Mutating a minibinder against a phosphotyrosine protein phosphatase I domain-containing protein

The target was a phosphotyrosine protein phosphatase I domain-containing protein from Micrococcus.

Target sequence: MDRQKQATAPSATARVPRVLFVCVQNAGRSQLAAMFLQQLGGRLVHVDSAGSRPAEAVHENVAQVMTEHGAEVEGLKPRALTDEKVRSADYVITMGCGDDCPVFEHVHYEDWPVGDPDEADWQALERIVEDIERRVADFWDRIRR

Starting binder: QPYAFTEEALERQIERYRRLRRENPGGSPRAVRVLARLLRVLAFRGDEDSARILARLLAALLQ

This is the structural model for those sequences.
């Protein structure tokens, strides 16, 4: 019987796992995922997000959802993906940015095929947000110990 | 720390829950989702705010 390889916590020491969410614009998918994981993990996780081609602002519909979920979005701006951000992460989760993420041997990579909230109507946006929240909760269960 | 869930944000979510309950006495799917998320946060957090969060949530549920 094959054992499923599963990502485990990167260390048994007191070091907090570092998770980077990446999408194209850093204006929807990666912002939502980062918010959900930081809220869920609190001080037990260090979360960041970036975009391979960052937009000028978080999408208006996404900012409204984030505010409704208790995040402080004033001053929150999309940021560019950098080699330094990836190199400093333990986990990198890509969300539709394909081939633009640099690869380092120590980093655990996952790709989440989630919908794009840009210009989504309320019903589609709600489904996308719920999908991301579920994936984040499942991910946290897998890496926390 | 751009995504930190502040105490002010928690208070806004508890008040939002209370408002949705009050405005929808027959039930509110949005209120249920707010409560479920707050309970999930409590279940997974192990930091200094856990007791404070629980007390505020219990107070909201008993009102």
């Amino acid at each position: 019987m094959d054992r499923q390889k599963q990502a485990t916590a990167p260390s048994a020491t007191a070091r907090v796992p570092r998770v980077l969410f990446v999408c194209v614009q850093n204006a929807g998918r990666s912002q939502l995922a980062a918010m959900f994981l930081q809220q869920l993990g609190g001080r037990l996780v260090h979360v960041d997000s970036a975009g391979s081609r960052p937009a000028e602002a978080v999408h208006e519909n996404v900012a409204q959802v984030m505010t409704e979920h208790g995040a402080e979005v004033e001053g929150l701006k999309p940021r560019a993906l950098t080699d330094e951000k990836v190199r400093s992460a333990d986990y990198v989760i890509t969300m539709g940015c394909g081939d633009d993420c640099p690869v380092f041997e120590h980093v655990h990579y996952e790709d989440w095929p989630v919908g794009d909230p840009d210009e989504a109507d309320w019903q589609a946006l709600e489904r996308i947000v719920e999908d991301i929240e579920r994936r984040v909760a499942d991910f946290w269960d897998r890496i926390r110990r | 720390q751009p995504y930190a869930f502040t105490e002010e944000a928690l208070e806004r979510q508890i008040e939002r829950y209370r408002r949705l309950r009050r405005e929808n006495p027959g039930g509110s799917p949005r209120a249920v989702r707010v409560l479920a998320r707050l309970l999930r946060v409590l279940a997974f957090r192990g930091d200094e705010d856990s007791a404070r969060i629980l007390a505020r949530l219990l107070a909201a549920l008993l009102q």

All structures and binding effects described here were computed rather than measured, and however plausible, they remain predictions.

The first mutant of the binder was Tyr3His + Arg16Tyr + Gly46Asn + Asp47Pro, with position 16 in the first helix and the rest in loops. The starting design, which served as the baseline, could not be placed reliably on the target, so its contacts were unknown. With these mutations in place, predicted binding was worse. The mutant had no dependable placement either, leaving the loss unexplained.

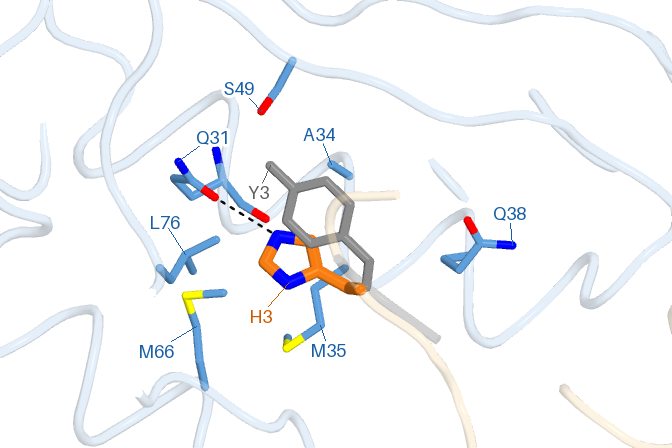
Binder Tyr3His, with the old side chain in gray, the new one in orange and target residues including Gln31, Met35 and Gln38 in blue. Here and below, any dashes link polar atoms that lie close in one sampled model; a bond that most other predictions lack is treated as absent in the text.

Tyr3Arg + Ala9Ser + Gln13His changed the starting design's opening loop and first helix. The set amounted to a predicted downgrade, and no trustworthy interface emerged to show why.

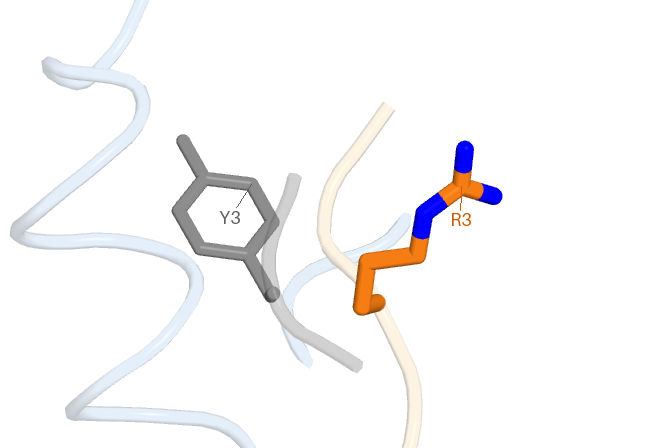
Tyr3Arg, with the old binder overlaid on the new pose and no target residue near enough to draw.

Tyr3Leu + Phe5Gln + Gln13Ala removed the opening loop's aromatic rings and shortened a side chain in the first helix. This mutant was computed to bind less strongly than the baseline, and its position on the target stayed uncertain.

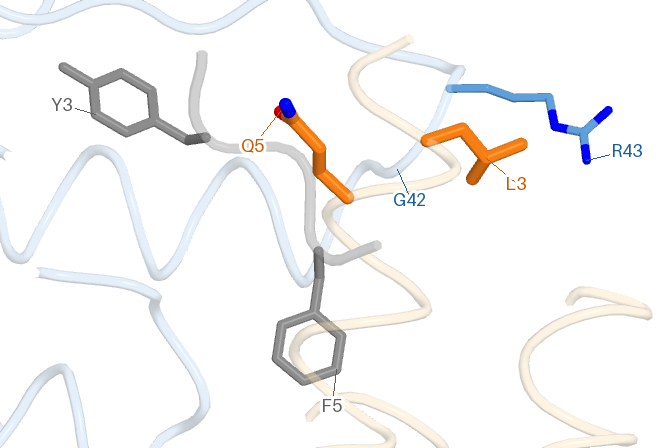
Tyr3Leu + Phe5Gln near target Gly42 and Arg43, with the old binder overlaid on the new pose.

Tyr3Gly + Ala4Ser + Arg45Asp altered the same loop and reversed a charge in the second helix. It left the binder weaker in the prediction, again without contacts firm enough to interpret.

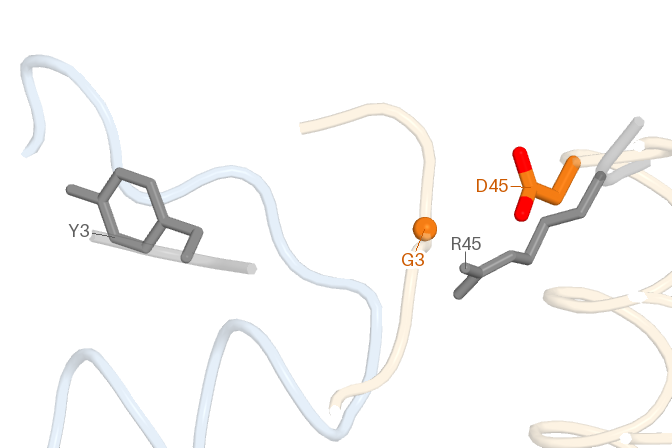
Tyr3Gly + Arg45Asp, with the old binder superimposed on the new pose and no target residue within drawing range.

Ala9Met + Arg16Glu + Phe44Tyr changed the first two helices of the starting design. With these in place, expected binding was about the same, and the baseline was kept. Contacts could now be read, however. Binder Met9 lay against target Gln39 and Gly70, and Tyr44 against target Leu40, Trp140 and Arg144, while Glu16 found no lasting partner.

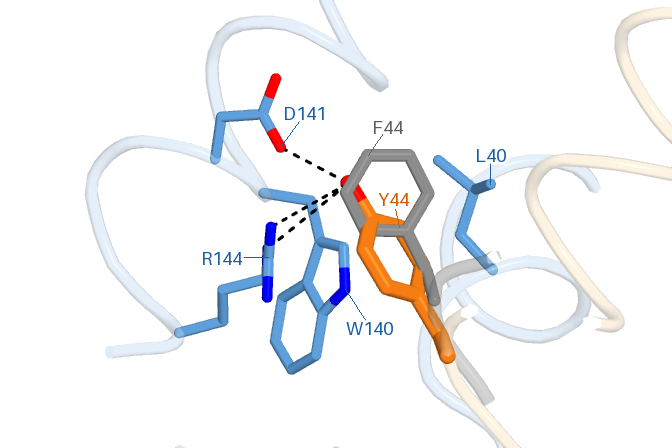
Phe44Tyr beside target Leu40, Trp140, Asp141 and Arg144.

Pro2Asp + Phe44Lys + Arg45Leu put an acid in the opening loop and moved a positive charge one place along the second helix. The result was a modelled downgrade from the starting design, with no reliable docking to suggest a cause.

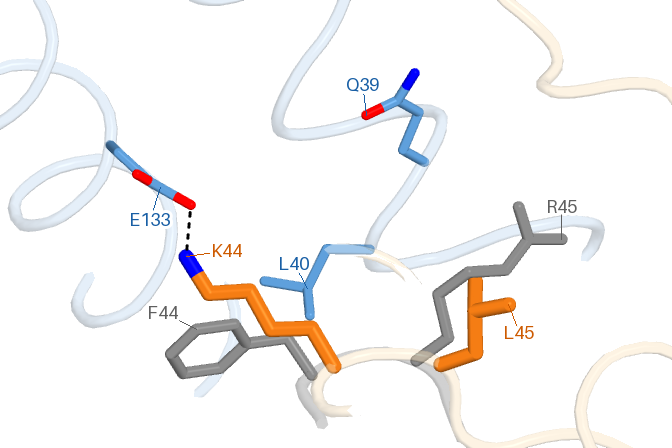
Phe44Lys + Arg45Leu near target Gln39, Leu40 and Glu133, with the old binder overlaid on the new pose.

Pro2Ala + Tyr3Leu + Arg33Gly combined loop changes with a glycine in the second helix. The mutant was predicted to bind less strongly than the baseline, and its placement was unresolved. Glycine can destabilize a helix, but every mutant that replaced binder Tyr3 had lost ground, so either change might have contributed.

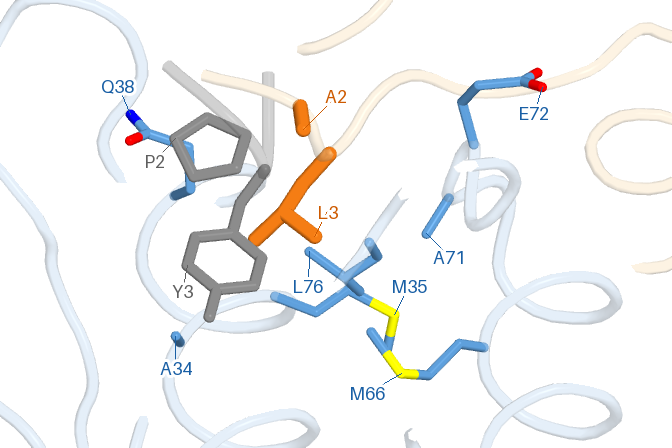
Pro2Ala + Tyr3Leu with target residues including Met35, Gln38, Met66 and Leu76.

Arg37Trp + Val41Ile + Phe44Tyr changed successive turns on one face of the starting design's second helix. It left the binder a stronger predicted partner and became the baseline. Binder Trp37 settled against target Phe36, Leu40, His69 and Glu133 and hydrogen-bonded to target Gln39, which Ile41 also touched. Binder Tyr44 lay on target Leu40, Trp140, Asp141 and Arg144, hydrogen-bonding to Asp141. An indole offers a broad nonpolar face and a hydrogen-bond donor, which probably suited this partly hydrophobic patch. Phe44Tyr had already appeared in a neutral mutant, making Trp37 the likelier contributor, though it was not isolated.

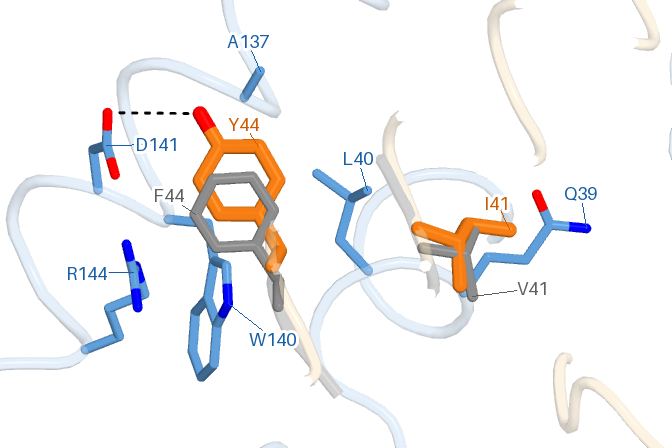
Val41Ile + Phe44Tyr with target residues including Gln39, Leu40, Trp140 and Asp141.

Phe5His + Ile41Arg + Arg45Leu replaced binder residues gathered around target Gln39: Phe5 and Ile41 rested on it, and Arg45 hydrogen-bonded to its backbone. With these mutations, computed binding was far worse. The binder no longer had a definite position, perhaps because a long, charged arginine fitted poorly at 41 just as the neighboring contacts were disturbed.

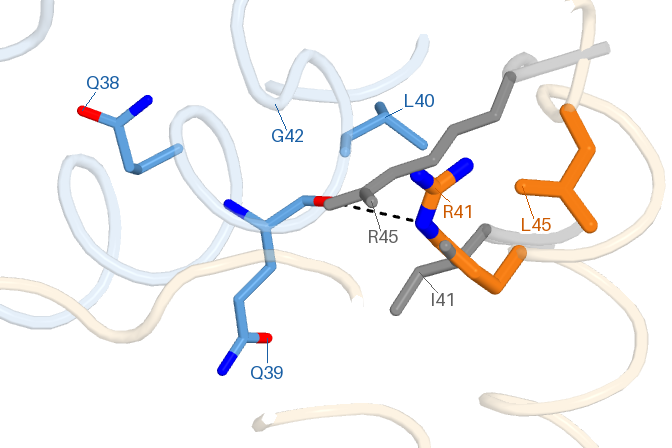
Ile41Arg + Arg45Leu beside target Gln38, Gln39, Leu40 and Gly42.

Gln1Asn + Arg19Val + Leu38Ile shortened the binder's first residue, which hydrogen-bonded to target Gln38, and changed two helical residues that made no consistent contact. This was a predicted upgrade and was carried forward. Asn1 kept the hydrogen bond, Val19 and Ile38 stayed off the target, and binder Arg12 gained packing against target Glu72. The mutated residues' own contacts did not explain the gain.

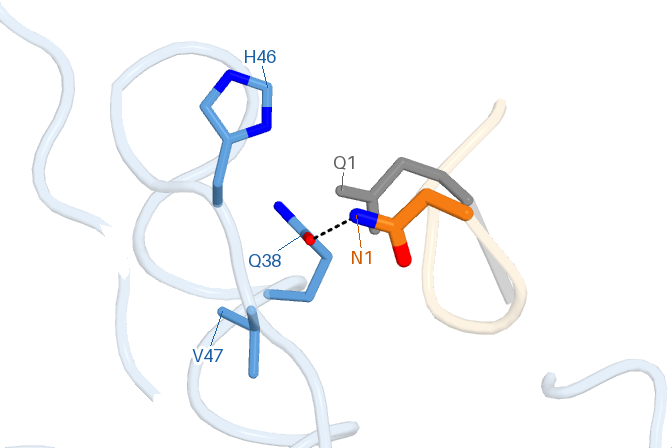
Gln1Asn near target Gln38, His46 and Val47.

Phe5Pro + Gln13Ala + Arg at position 37 (Trp37Arg) changed the binder's opening loop and first two helices. Phe5 had touched target Gln39, Gln13 had leaned on target His69 and bonded to its backbone, and Trp37 had covered the patch around target Phe36 and Leu40. The mutant was modelled to bind less strongly than the baseline. Pro5 still met Gln39, but Ala13 lost contact and Arg37 reached only His69. The binder shifted, pulling its Arg12 off target Gly70 and Glu72, possibly because the indole no longer held it in place.

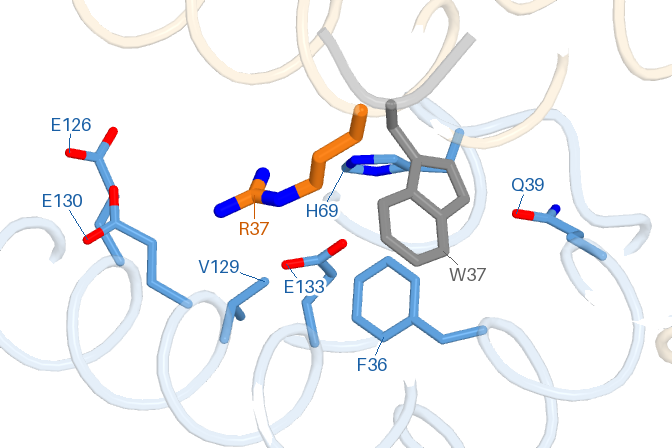
Trp37Arg with target residues including Phe36, Gln39, His69 and Glu133.

Phe5Pro + Ala9Ser + Gln13Ala repeated two of those mutations, kept Trp37, and changed a first-helix alanine that grazed target Gly70. It left the binder stronger by prediction and became the baseline. Pro5 rested on target Gln38 and Gln39, Ala13 touched target His69, and Ser9 stayed marginal. Binder Arg16 lost its salt bridge to target Glu68, but Leu20 reached that residue, and binder Arg33 gained a hydrogen bond to His69 and packing on target Glu126. A smaller residue at 13 may have let the helices settle closer. The contrast also pointed to Trp37Arg as the previous mutant's liability.

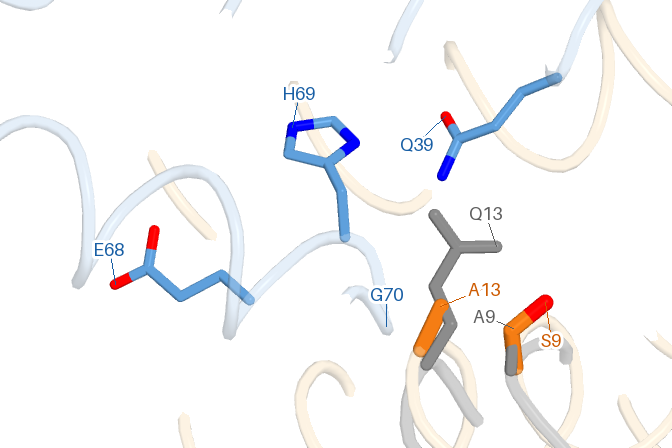
Ala9Ser + Gln13Ala beside target Gln39, Glu68, His69 and Gly70.

Trp37Arg + Ile41Val + Ala55Pro removed the indole from its patch, trimmed the side chain on target Gln39, and put proline at a noncontacting position in the third helix. With this set, predicted binding was far worse. Arg37 kept most of the tryptophan's partners and formed a salt bridge with target Glu133, but missed target Leu40, while Val41 only brushed Gln39. Lost nonpolar packing and a helix strained by proline could both have mattered.

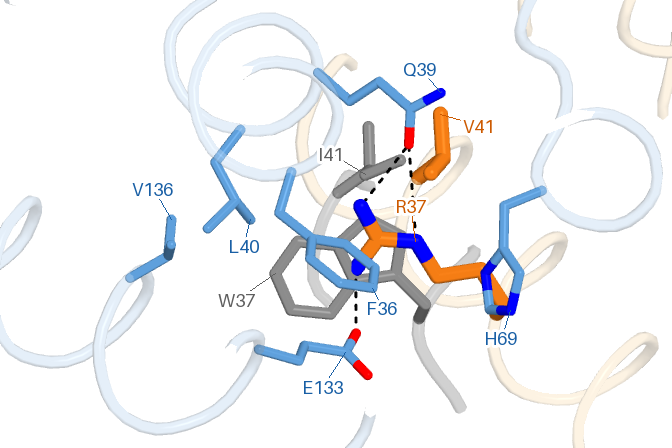
Trp37Arg + Ile41Val with target residues including Phe36, Gln39, Leu40 and Glu133.

Pro5Ile + Trp37Arg + Ile41Val + Asp49Glu joined the same second-helix pair to changes at Pro5, which lay on target Gln38 and Gln39, and at Asp49, outside the interface in the third helix. It came out as a computed downgrade. Ile5 and Val41 touched Gln39, and Arg37 again paired with target Glu133, but the binder moved and its Arg12 left target Gly70. The salt bridge apparently could not substitute for the ring.

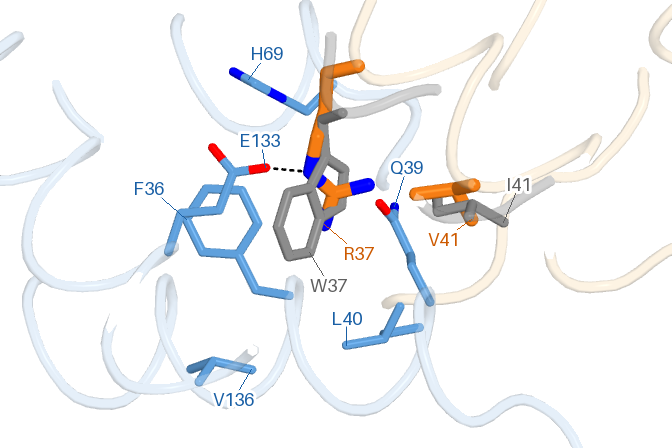
Trp37Arg + Ile41Val near target residues including Phe36, His69, Glu133 and Val136.

Asn1Tyr + Arg33Gln + Arg40Leu + Arg45Tyr replaced the residue bonded to target Gln38 and three arginines in the second helix. Binder Arg33 had formed salt bridges with target Glu68 and Glu126 and a hydrogen bond with His69. Binder Arg40 had lain on target Leu40 and Ala137, while Arg45 made only glancing contact. The mutant was expected to bind far less strongly than the baseline and could not be placed reliably. Stripping positive charge from a helix facing an acidic surface was a likely cause, though no single mutation could be blamed.

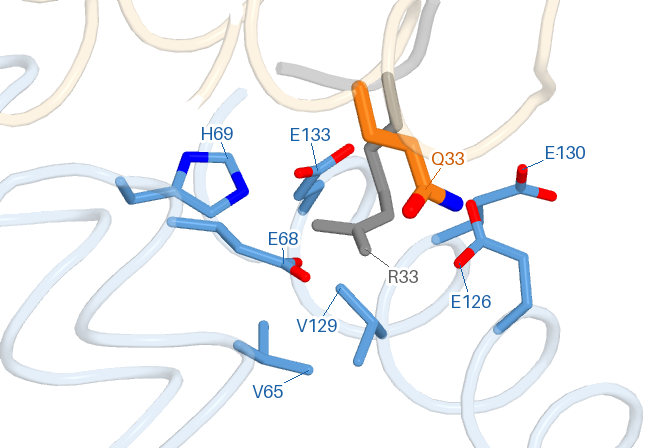
Arg33Gln, with the mutant overlaid on the earlier design's pose, near target residues including Glu68, His69 and Glu126.

Ala4Met + Glu8Arg + Ala36Arg + Ile41Val enlarged a loop alanine that skimmed target Gln38, put arginines at two helical positions without steady contacts, and shortened the side chain on target Gln39. It left the binder stronger in the model and was adopted as the baseline. Met4 lay against target Gln38 and Gly42, and Arg36 formed salt bridges with target Glu130 and Glu133. Arg8 stayed free, and Val41 touched only lightly. The gain plausibly came from matching more of the target's negative charge, from better loop packing, or both.

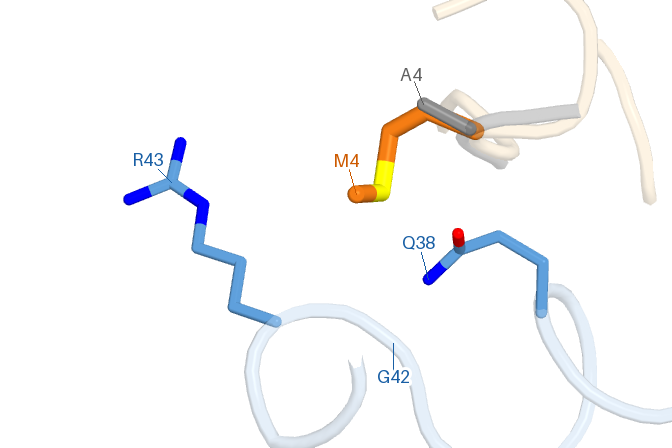
Ala4Met beside target Gln38, Gly42 and Arg43.

Asn1Gln + Met4Trp + Val34Ala + Trp37Arg changed two loop residues on target Gln38, a second-helix valine on target Glu68, and the tryptophan on target Phe36 and Leu40. With these in place, modelled binding was far worse. Gln1 and Ala34 retained their partners, whereas Trp4 held only target Gly42. Arg37 once more bridged to target Glu133 without reaching Leu40, and the binder shifted, consistent with a recurring cost for losing the indole.

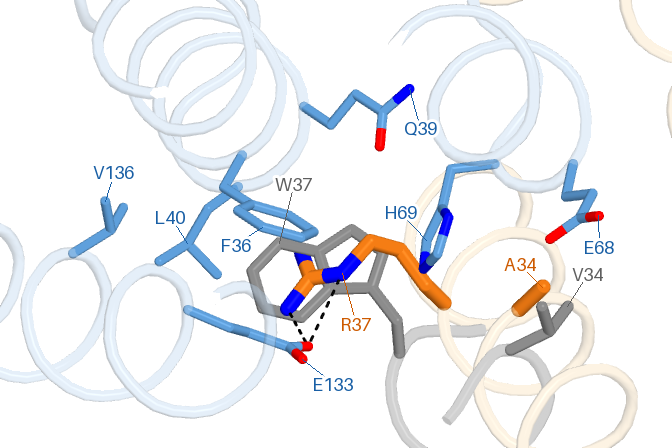
Val34Ala + Trp37Arg with target residues including Phe36, Leu40, Glu68 and Glu133.

Met4His + Arg12Lys + Arg16His + Tyr44Ile spanned the interface. Met4 had touched target Gln38 and Gly42, Arg12 target Gly70 and Glu72, Arg16 target Glu68, and Tyr44 the patch around target Trp140. The set was roughly neutral for predicted binding, and the baseline stayed. His4 made little contact and Ile44 kept only target Leu40, but Lys12 preserved the salt bridge to Glu72 and His16 hydrogen-bonded to the backbone of target Thr67. Binder Val41 and Arg45 also closed onto Leu40, so gains may have offset losses.

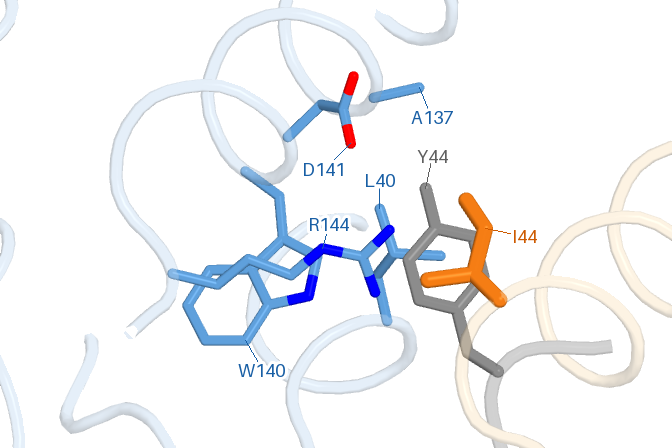
Tyr44Ile with target residues including Leu40, Trp140, Asp141 and Arg144.

Pro2Val + Ser9Asn + Ala13Ser + Tyr44Lys replaced a loop proline on target Leu76, two small first-helix residues near target His69, and the tyrosine bonded to target Asp141. The mutant was predicted to bind far less strongly than the baseline. Val2, Asn9 and Ser13 all made new hydrogen bonds, but binder Arg12 lost its hold on target Gly70. Lys44 formed a salt bridge with Asp141 while sitting close to target Arg144. Repulsion there, along with the rearrangement around Gly70, may have outweighed the new bonds.

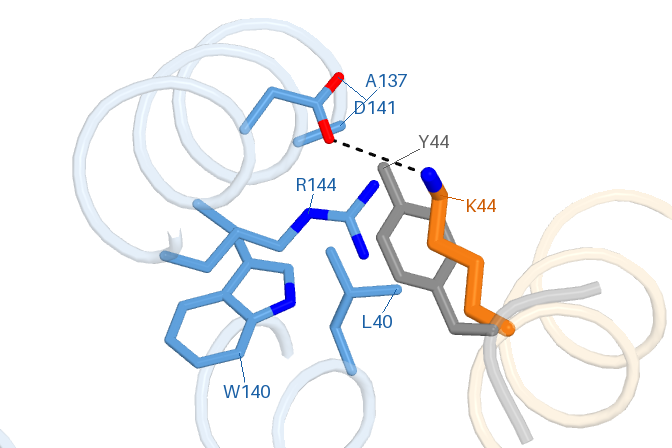
Tyr44Lys with target residues including Leu40, Trp140, Asp141 and Arg144.

The best design was the baseline established by Ala4Met + Glu8Arg + Ala36Arg + Ile41Val. It had a confidently modelled interface and was predicted to bind far better than the start.

Final binder: NPYMPTERSLERAIERYRVLRRENPGGSPRAVRVLRWILRVLAYRGDEDSARILARLLAALLQ

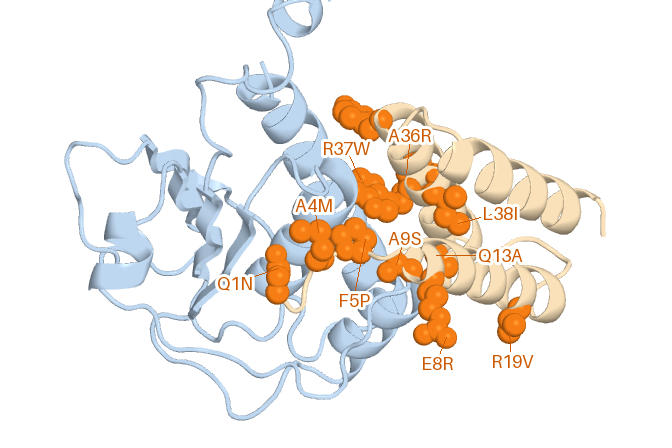
The whole final complex, with the target in pale blue, the binder in pale orange and side chains that differ from the start as orange spheres.

The predictions favored a second helix carrying tryptophan at binder position 37, against target Phe36, Leu40 and His69. They also favored arginines toward the acidic surface beside it: binder Arg30, Arg33 and Arg36 together paired with target Glu68, Glu126, Glu130 and Glu133. Position 44 appeared to suit an uncharged side chain on target Leu40, with tyrosine adding a bond to Asp141 and isoleucine tolerated alongside other changes.

Elsewhere, the favored design set Tyr3 among target Gln31, Met35 and Ser49, with Met4 and Pro5 on target Gln38. It kept a positive residue at 12 for target Glu72 and a small one at 13 against His69. The predictions disfavored mutants that replaced Tyr3 or Arg33, or that introduced arginine at 37 or 41, lysine at 44 or proline in the third helix, although each was tried only in combination. Positive charge seemed most useful opposite the target's glutamates, and best avoided where it displaced nonpolar packing.